# Mutating a minibinder against an EthD family reductase

The site on this EthD family reductase posed a problem of mixed chemistry. Its mostly helical surface was crowded with arginines and aspartates, with a histidine, a tyrosine and a few other uncharged residues among them. A binder had to cover the nonpolar parts without burying charges that lacked a partner.

Target sequence: MVKLVAMYGMPRDPRHFDRYYRDVHVPLARKIPDLRRFTIHKVVGSPQEGESPYYCLTEVYWDDLPTAHKALASPGGRASYNDVPNYATGGVTFVFAEVEDIPLSAGAPLRGGRRPRTAKARTAASRAAKPRTRSDATRRRSTKRSRPSRA

Starting minibinder, 94 residues: GEEDLTPKQAKTLRQLKRYVAKAAKELPDPKTRIRIVAGEEDPDGLKSFIVKFDDNGANVVVFLDEDPEDVIAERMAEGVERYRAMVAKAAAAA

Predicted starting complex, target first:
């Protein structure tokens, strides 16, 4: 998975930027072939002091970089790219990025299915758990009473 | 520019035509074609005109009921500047 990120600086007229993007640019960008996802991110702040240098971020996704390059070289891709100066009065920076989802332990799908803790898997009693021949395992005892609790 | 425009939209189109004629005199190549086309329609009808400079992708959008004349003039001037920059870039790459 790869994405193209467009980072737009503050436009001279933000209301015009927003209307142009939605009403003119988006229809052109929808003609880019093989898009998997298209998202628009209005910047709402920065954890750093001062105002963000960016007004808006947009992201478009493809399966891989060769597919992205082919799509952007197409008539739809060229038309979309050539439209950018018509609204990006605060400038724009483009980057391609590879997307890797980092699994989060808290984000695991959880419906009561917890896995055992690894700490139990690390008992130092591995010496006592020596491998045994399978002949002991094949003796079926109808038996069992009993209990080991083991310890 | 016909019967489907409101009086305000028709006034805006007339203003836009004057600024297009002014822009044509300011461009370095007298063969540059400047076209006014209808923008995409919303369910509520026509909302904008688009000024195109040749087929190189320099565009100006004017929203019909929301753009006062001074904004139209500014956007046209910016559009001419963008077009000149695009032509200069193409010439440098040749």

Nothing was measured in a lab: structures and outcomes alike came from computer prediction. Each step mutated the baseline, meaning the best design so far, and was compared with it.

## Step 1: N59V+V61R+R82T

On binder strand 3, N59 had made a backbone hydrogen bond to target N86, and V61 had rested against target Y20 and V24. R82, on helix 2, had covered target P85 and N86. With these mutations, the complex was predicted to be less stable, and they were dropped. No reliable pose emerged. Putting a charge against Y20 and V24 may have hurt, but no mutation was tested alone.

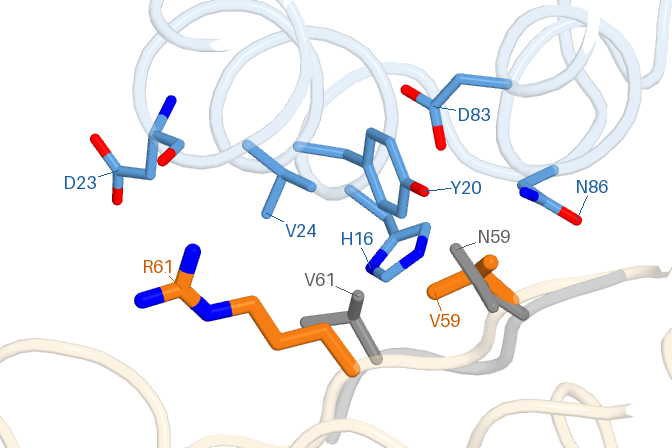
V61R and N59V laid onto the earlier pose, with old side chains in gray, new ones in orange, and target H16, Y20, D23, V24, D83 and N86 in blue. These views use one predicted model apiece and draw its polar contacts as dashes; the description keeps to bonds found in a majority of the models.

## Step 2: V20A+N56S+V61L

Binder V20 in helix 1 and N56 in a loop had no lasting target contact, while V61 had lain against target Y20 and V24. Predicted affinity increased, and this variant became the baseline. The pose shifted, leaving L61 against Y20 and taking binder F63 off target H16. Leucine's longer nonpolar reach may have helped, though the gain belonged to the three mutations together.

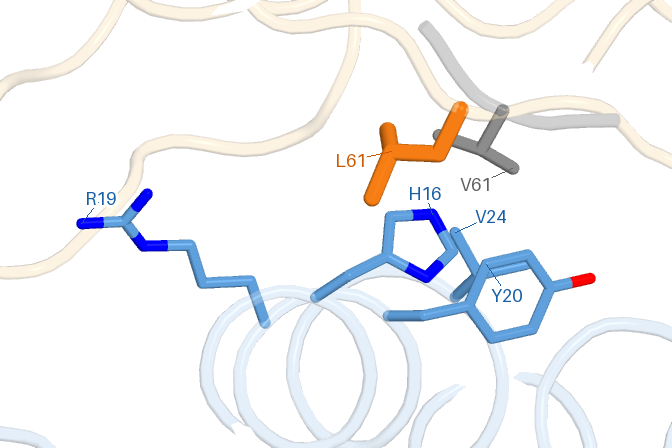
V61L with target H16, R19, Y20 and V24.

## Step 3: A58Y+L61N+R75M

Binder loop residue A58 had grazed target N86, and L61 had sat against target Y20. R75, on helix 2, had formed a salt bridge with target D13 and leaned on H16. Put simply, the mutated binder was predicted to stick far less tightly, so the baseline stood. It could not be placed with confidence. Added bulk, a polar group on the tyrosine and a lost charge pair were all possible causes.

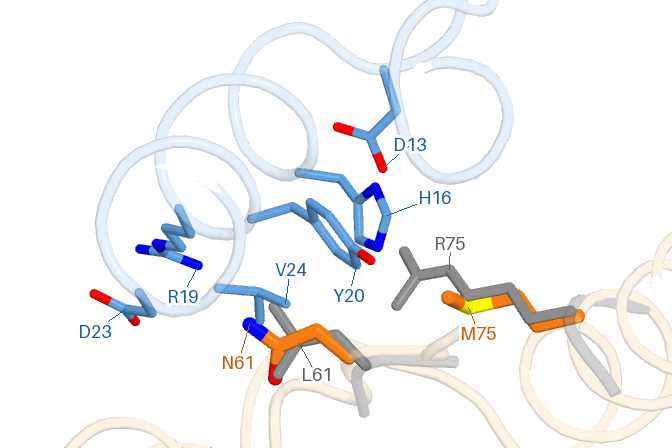
L61N and R75M laid onto the earlier pose, with target D13, H16, R19, Y20, D23 and V24.

## Step 4: D42N+I50M+R75H

Binder loop residue D42 had sat near the like charge of target D23, I50 on strand 2 had contacted target V24, and R75 had engaged target D13 and H16. The computed verdict was a large loss, and the set was discarded. There was no dependable pose to inspect. Any relief of repulsion was perhaps outweighed by altered packing at 50 or by the short, mostly neutral histidine at 75.

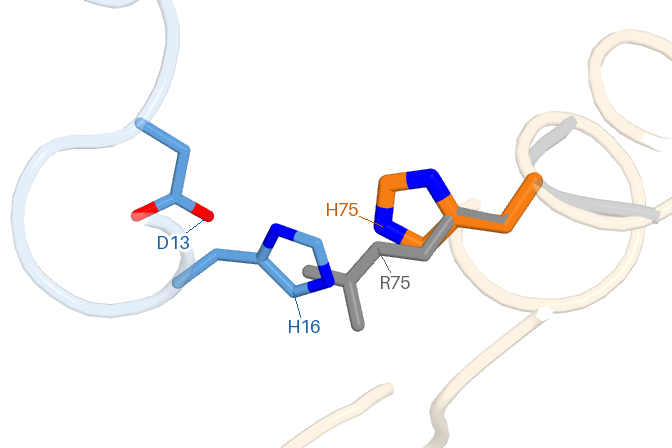
R75H laid onto the earlier pose, with target D13 and H16.

## Step 5: F53V

Binder F53, on strand 2, had made no consistent contact with the target. Once the binder acquired valine there, the complex was expected to be far less stable, so F53 stayed. The binder no longer settled into a clear pose. Interface contacts did not explain this, but the ring may have supported the binder's own fold.

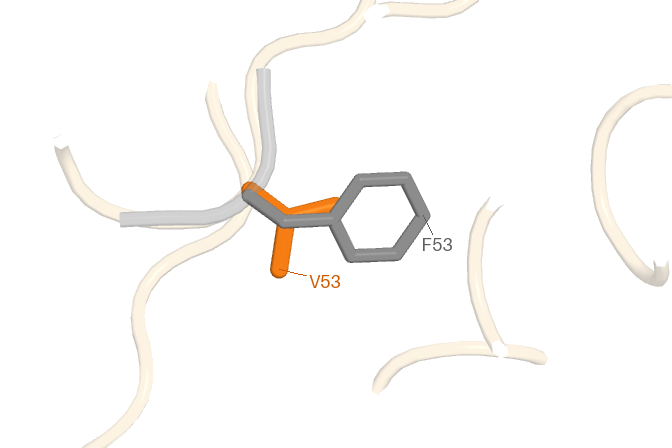
F53V laid onto the earlier pose, with no target residue close enough to draw.

## Step 6: P43Y+L61M+R75D

Binder loop residue P43 had brushed target D23, L61 had met target Y20, and R75 had held target D13 and H16. The variant's predicted affinity roughly matched that of the baseline, which was retained.

In a shifted pose, Y43 lay against target R19, M61 covered R19 and Y20, and D75 formed a salt bridge with target R12. Binder L46 gained a backbone hydrogen bond to R19 and F63 reached target R15. Against that, binder I50 left target V24, E66 lost its salt bridge to R19, and E40 neared the like charge of D23. These changes apparently cancelled.

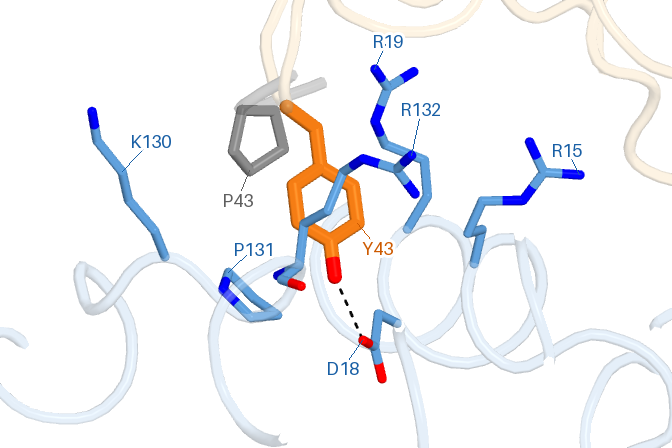
P43Y, with the old binder laid onto the new pose, beside target residues including R15, D18 and R19.

## Step 7: E41D

Binder E41, in a loop, had only skimmed target D23. Shortening it by one carbon was predicted to make the binder stick more tightly, and E41D joined the baseline. D41 still only skimmed D23, but binder L61 now lay against target H16 and R75 hydrogen-bonded to that histidine. The benefit was probably indirect, perhaps through a small adjustment of the loop.

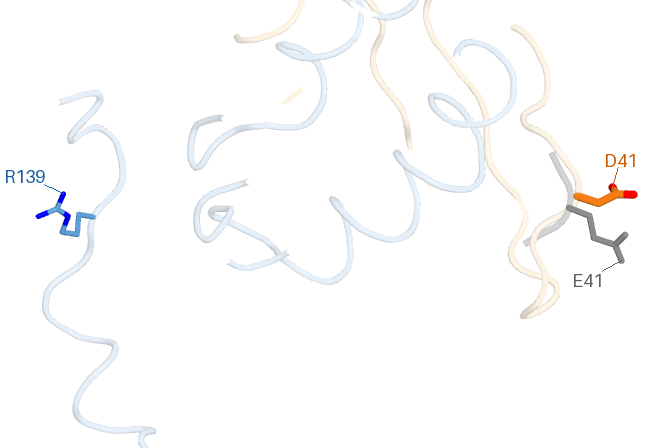
E41D with target R139.

## Step 8: L46K+A58V+F63M

Binder L46 in a loop and F63 on strand 3 had both pressed on target R19, while A58 had grazed target N86. The prediction came out as a gain, and all three mutations were carried forward.

M63 spread across target R15, H16 and R19, while V58 remained marginal. Backbone hydrogen bonds formed from binder K46 and E40 to R19, and from L61 to H16. E40 also settled against target D23, and binder D42 no longer crowded that charge. Binder N59 lost a hydrogen bond to target D83, and L61 lost a contact with target V24. Flexible methionine may have fitted between the long arginine side chains better than a rigid ring, although this step did not isolate it.

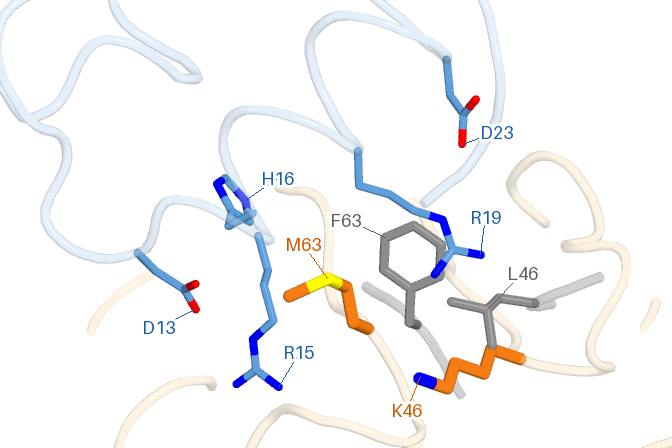
F63M and L46K with target D13, R15, H16, R19 and D23.

## Step 9: E3P+V60S+M63F

Binder E3 in a loop and V60 on strand 3 had no regular target partner, whereas M63 had spanned target R15, H16 and R19. With this set, the modelled complex was far less stable, and the baseline held. F63 touched the same three residues, S60 brushed target H16 and Y20, P3 stayed out of contact, and binder D42 gained a salt bridge to R19. These contacts offered no clear explanation for the loss.

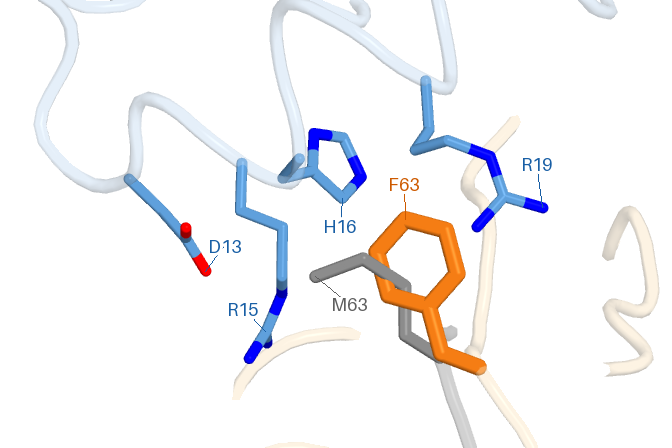
M63F with target D13, R15, H16 and R19.

## Step 10: I50P+G57D+E74F

Binder I50 had rested on target V24, loop residue G57 had made a backbone hydrogen bond to target N86, and E74 on helix 2 had just reached target R12. Predicted affinity fell far below the baseline, and the variant was set aside. No trustworthy pose was found. Proline tends to disrupt strands, and replacing glycine can strain a loop, so either could have contributed.

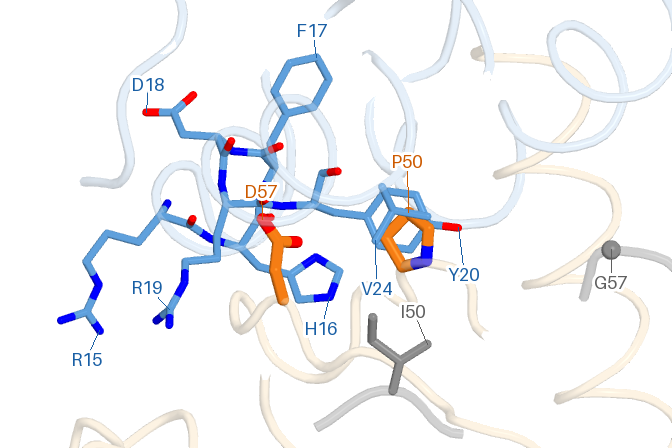
G57D and I50P laid onto the earlier pose, with target residues including H16, R19, Y20 and V24.

## Step 11: M63F

Binder M63, which had lain across target R15, H16 and R19, was mutated alone. In short, the binder was predicted to hold far less tightly, so M63 remained. F63 kept the same partners, and salt bridges appeared from binder D42 to R19 and from E66 to R15. The contacts alone did not account for the loss. Shape was the likelier issue, which supported a role for methionine in the step 8 gain.

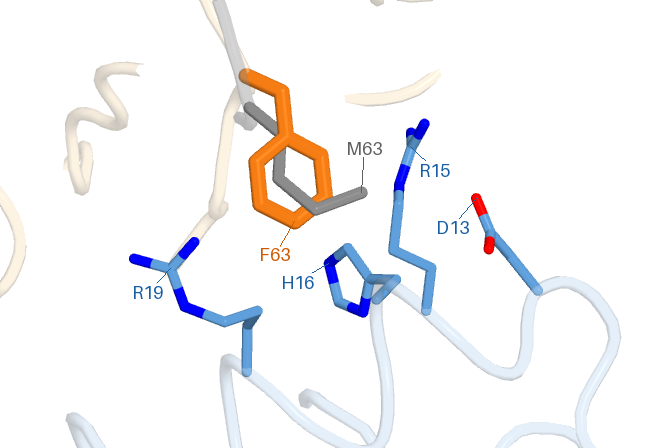
M63F beside target D13, R15, H16 and R19.

## Step 12: K46L+M63F+P68G

Binder K46 had made a backbone hydrogen bond to target R19, M63 had covered target R15, H16 and R19, and loop residue P68 had no persistent contact. The computed result was a large loss, and nothing was kept. L46 only grazed R19, F63 touched R19 alone, and G68 found no partner. Binder E40 lost its backbone bond to R19, L61 left R19, and D42 approached target D23. Binder E66 traded packing against R15 for salt bridges to R15 and R19. Given step 11, M63F could have been enough to cause the drop.

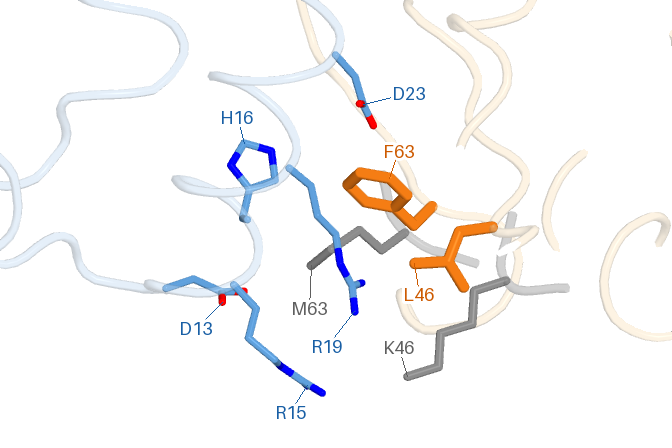
M63F and K46L with target D13, R15, H16, R19 and D23.

## Step 13: R75K

Binder R75 had paired with target D13 and lain against target H16. With lysine in its place, the complex was predicted to be far less stable, and arginine was retained. K75 hydrogen-bonded to H16 but made no salt bridge, and binder L61 lost its backbone bond to H16. In this pose, arginine's longer reach and flat end probably let it serve both partners. Aspartate had been tolerated in step 6, but with other mutations and a different pose.

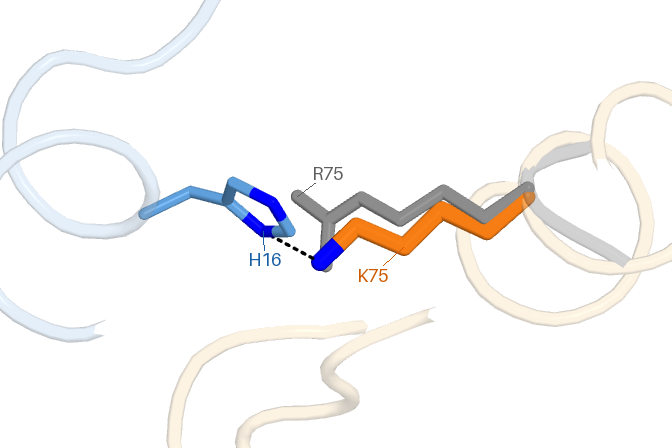
R75K, with the old binder laid onto the new pose, beside target H16.

## Step 14: R82K

Binder R82 had rested on target P85 and hydrogen-bonded to target N86. Modelled affinity decreased sharply relative to the baseline, which stayed unchanged. K82 made only a hydrogen bond to the backbone of P85. Lysine's small amine apparently could not pack and bond at once as the broad guanidinium group had.

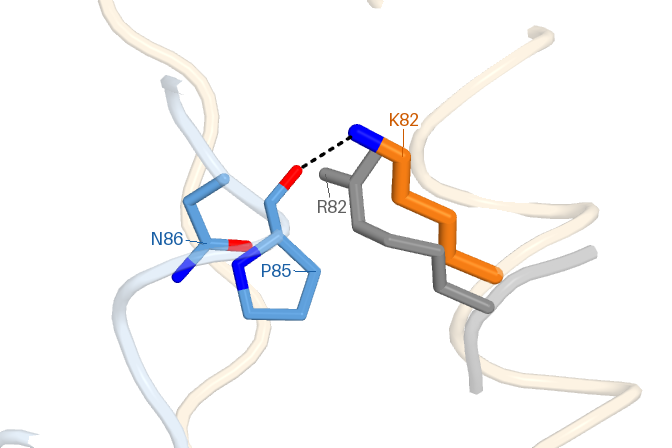
R82K with target P85 and N86.

## Step 15: G57R

Binder G57 had linked its loop to target N86 through a backbone hydrogen bond. Arginine there was expected to make the binder stick much less tightly, and it was rejected. R57 only brushed target N82 and N86, and binder N59 also lost its backbone bond to N86. New polar contacts, from binder D42 and S48 to target R19 and from N59 to target D83, did not compensate. The loop probably needed glycine's small size or backbone freedom to approach N86.

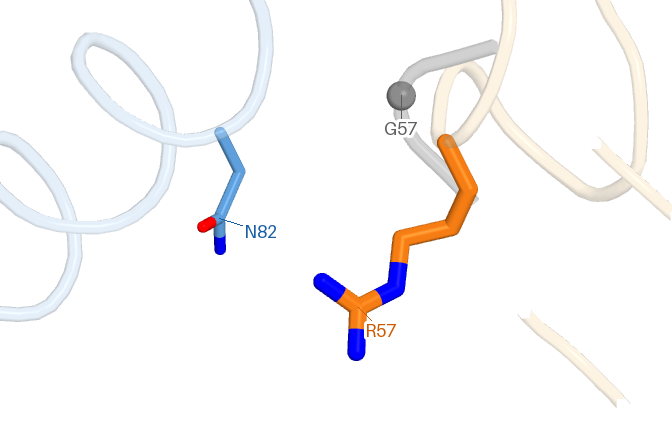
G57R, with the old binder laid onto the new pose, beside target N82.

## Step 16: L61F

Binder L61 had made a backbone hydrogen bond to target H16 and nestled against H16, R19 and Y20. The predicted verdict was about neutral, so leucine stayed. F61 kept those contacts and reached target V24. Binder D42 gained a salt bridge to R19, while E40 lost its backbone bond there. The position seemed to have room for a larger nonpolar group without rewarding it.

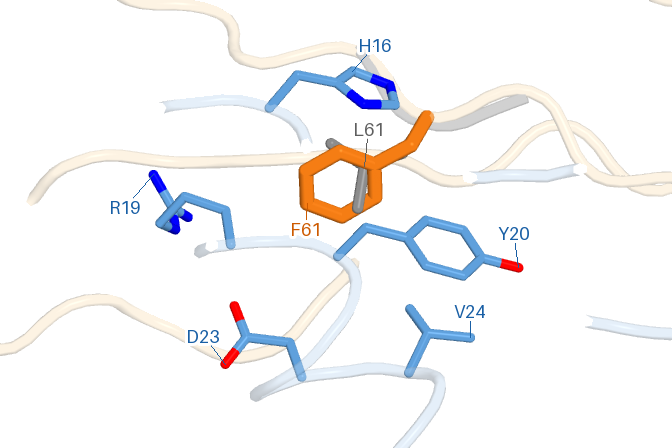
L61F, with the old binder laid onto the new pose, beside target H16, R19, Y20, D23 and V24.

## V20A+E41D+L46K+N56S+A58V+V61L+F63M

The best design was the baseline set in step 8, which included the mutations from steps 2 and 7. It was predicted to bind far better than the start, and its interface was modelled with confidence.

Final sequence: GEEDLTPKQAKTLRQLKRYAAKAAKELPDPKTRIRIVAGEDDPDGKKSFIVKFDDSGVNVLVMLDEDPEDVIAERMAEGVERYRAMVAKAAAAA

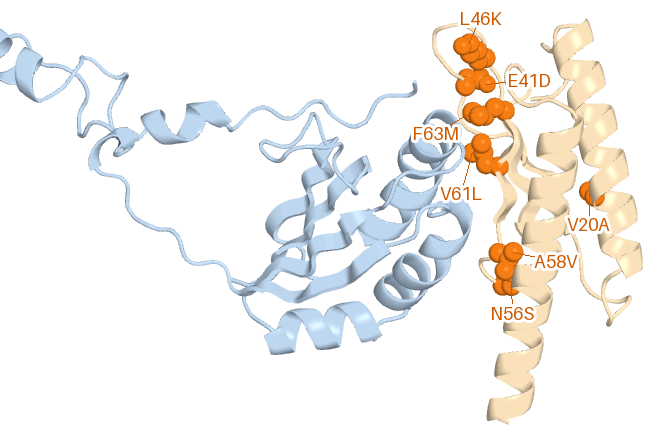
The whole final complex, with the target in pale blue, the binder in pale orange and side chains that differ from the start as orange spheres.

## What the predictions favored

The predictions favored a binder with strand 3 laid along target R15, H16, R19 and Y20. Binder position 63 did much better with flexible methionine than with phenylalanine. Position 61 suited a nonpolar side chain, with leucine and phenylalanine about equal. Binder I50 covered target V24, N59 engaged target Y20, and D42 paired with target R22. Backbone hydrogen bonds ran from binder E40 and K46 to target R19, and from G57 and N59 to target N86.

On binder helix 2, the favored residues were arginine at 75, facing target D13 and H16, and arginine at 82, facing target P85 and N86. Between them, binder E78 paired with target R12.

The predictions argued against lysine at either arginine position, arginine in place of G57, and valine in place of F53, even though that ring had no lasting target contact. Polar residues at 61 and proline at 50 were also suspect, but were tried only alongside other mutations. Extra salt bridges to target R15 and R19 were no sign of improvement, since several variants gained them while losing predicted affinity.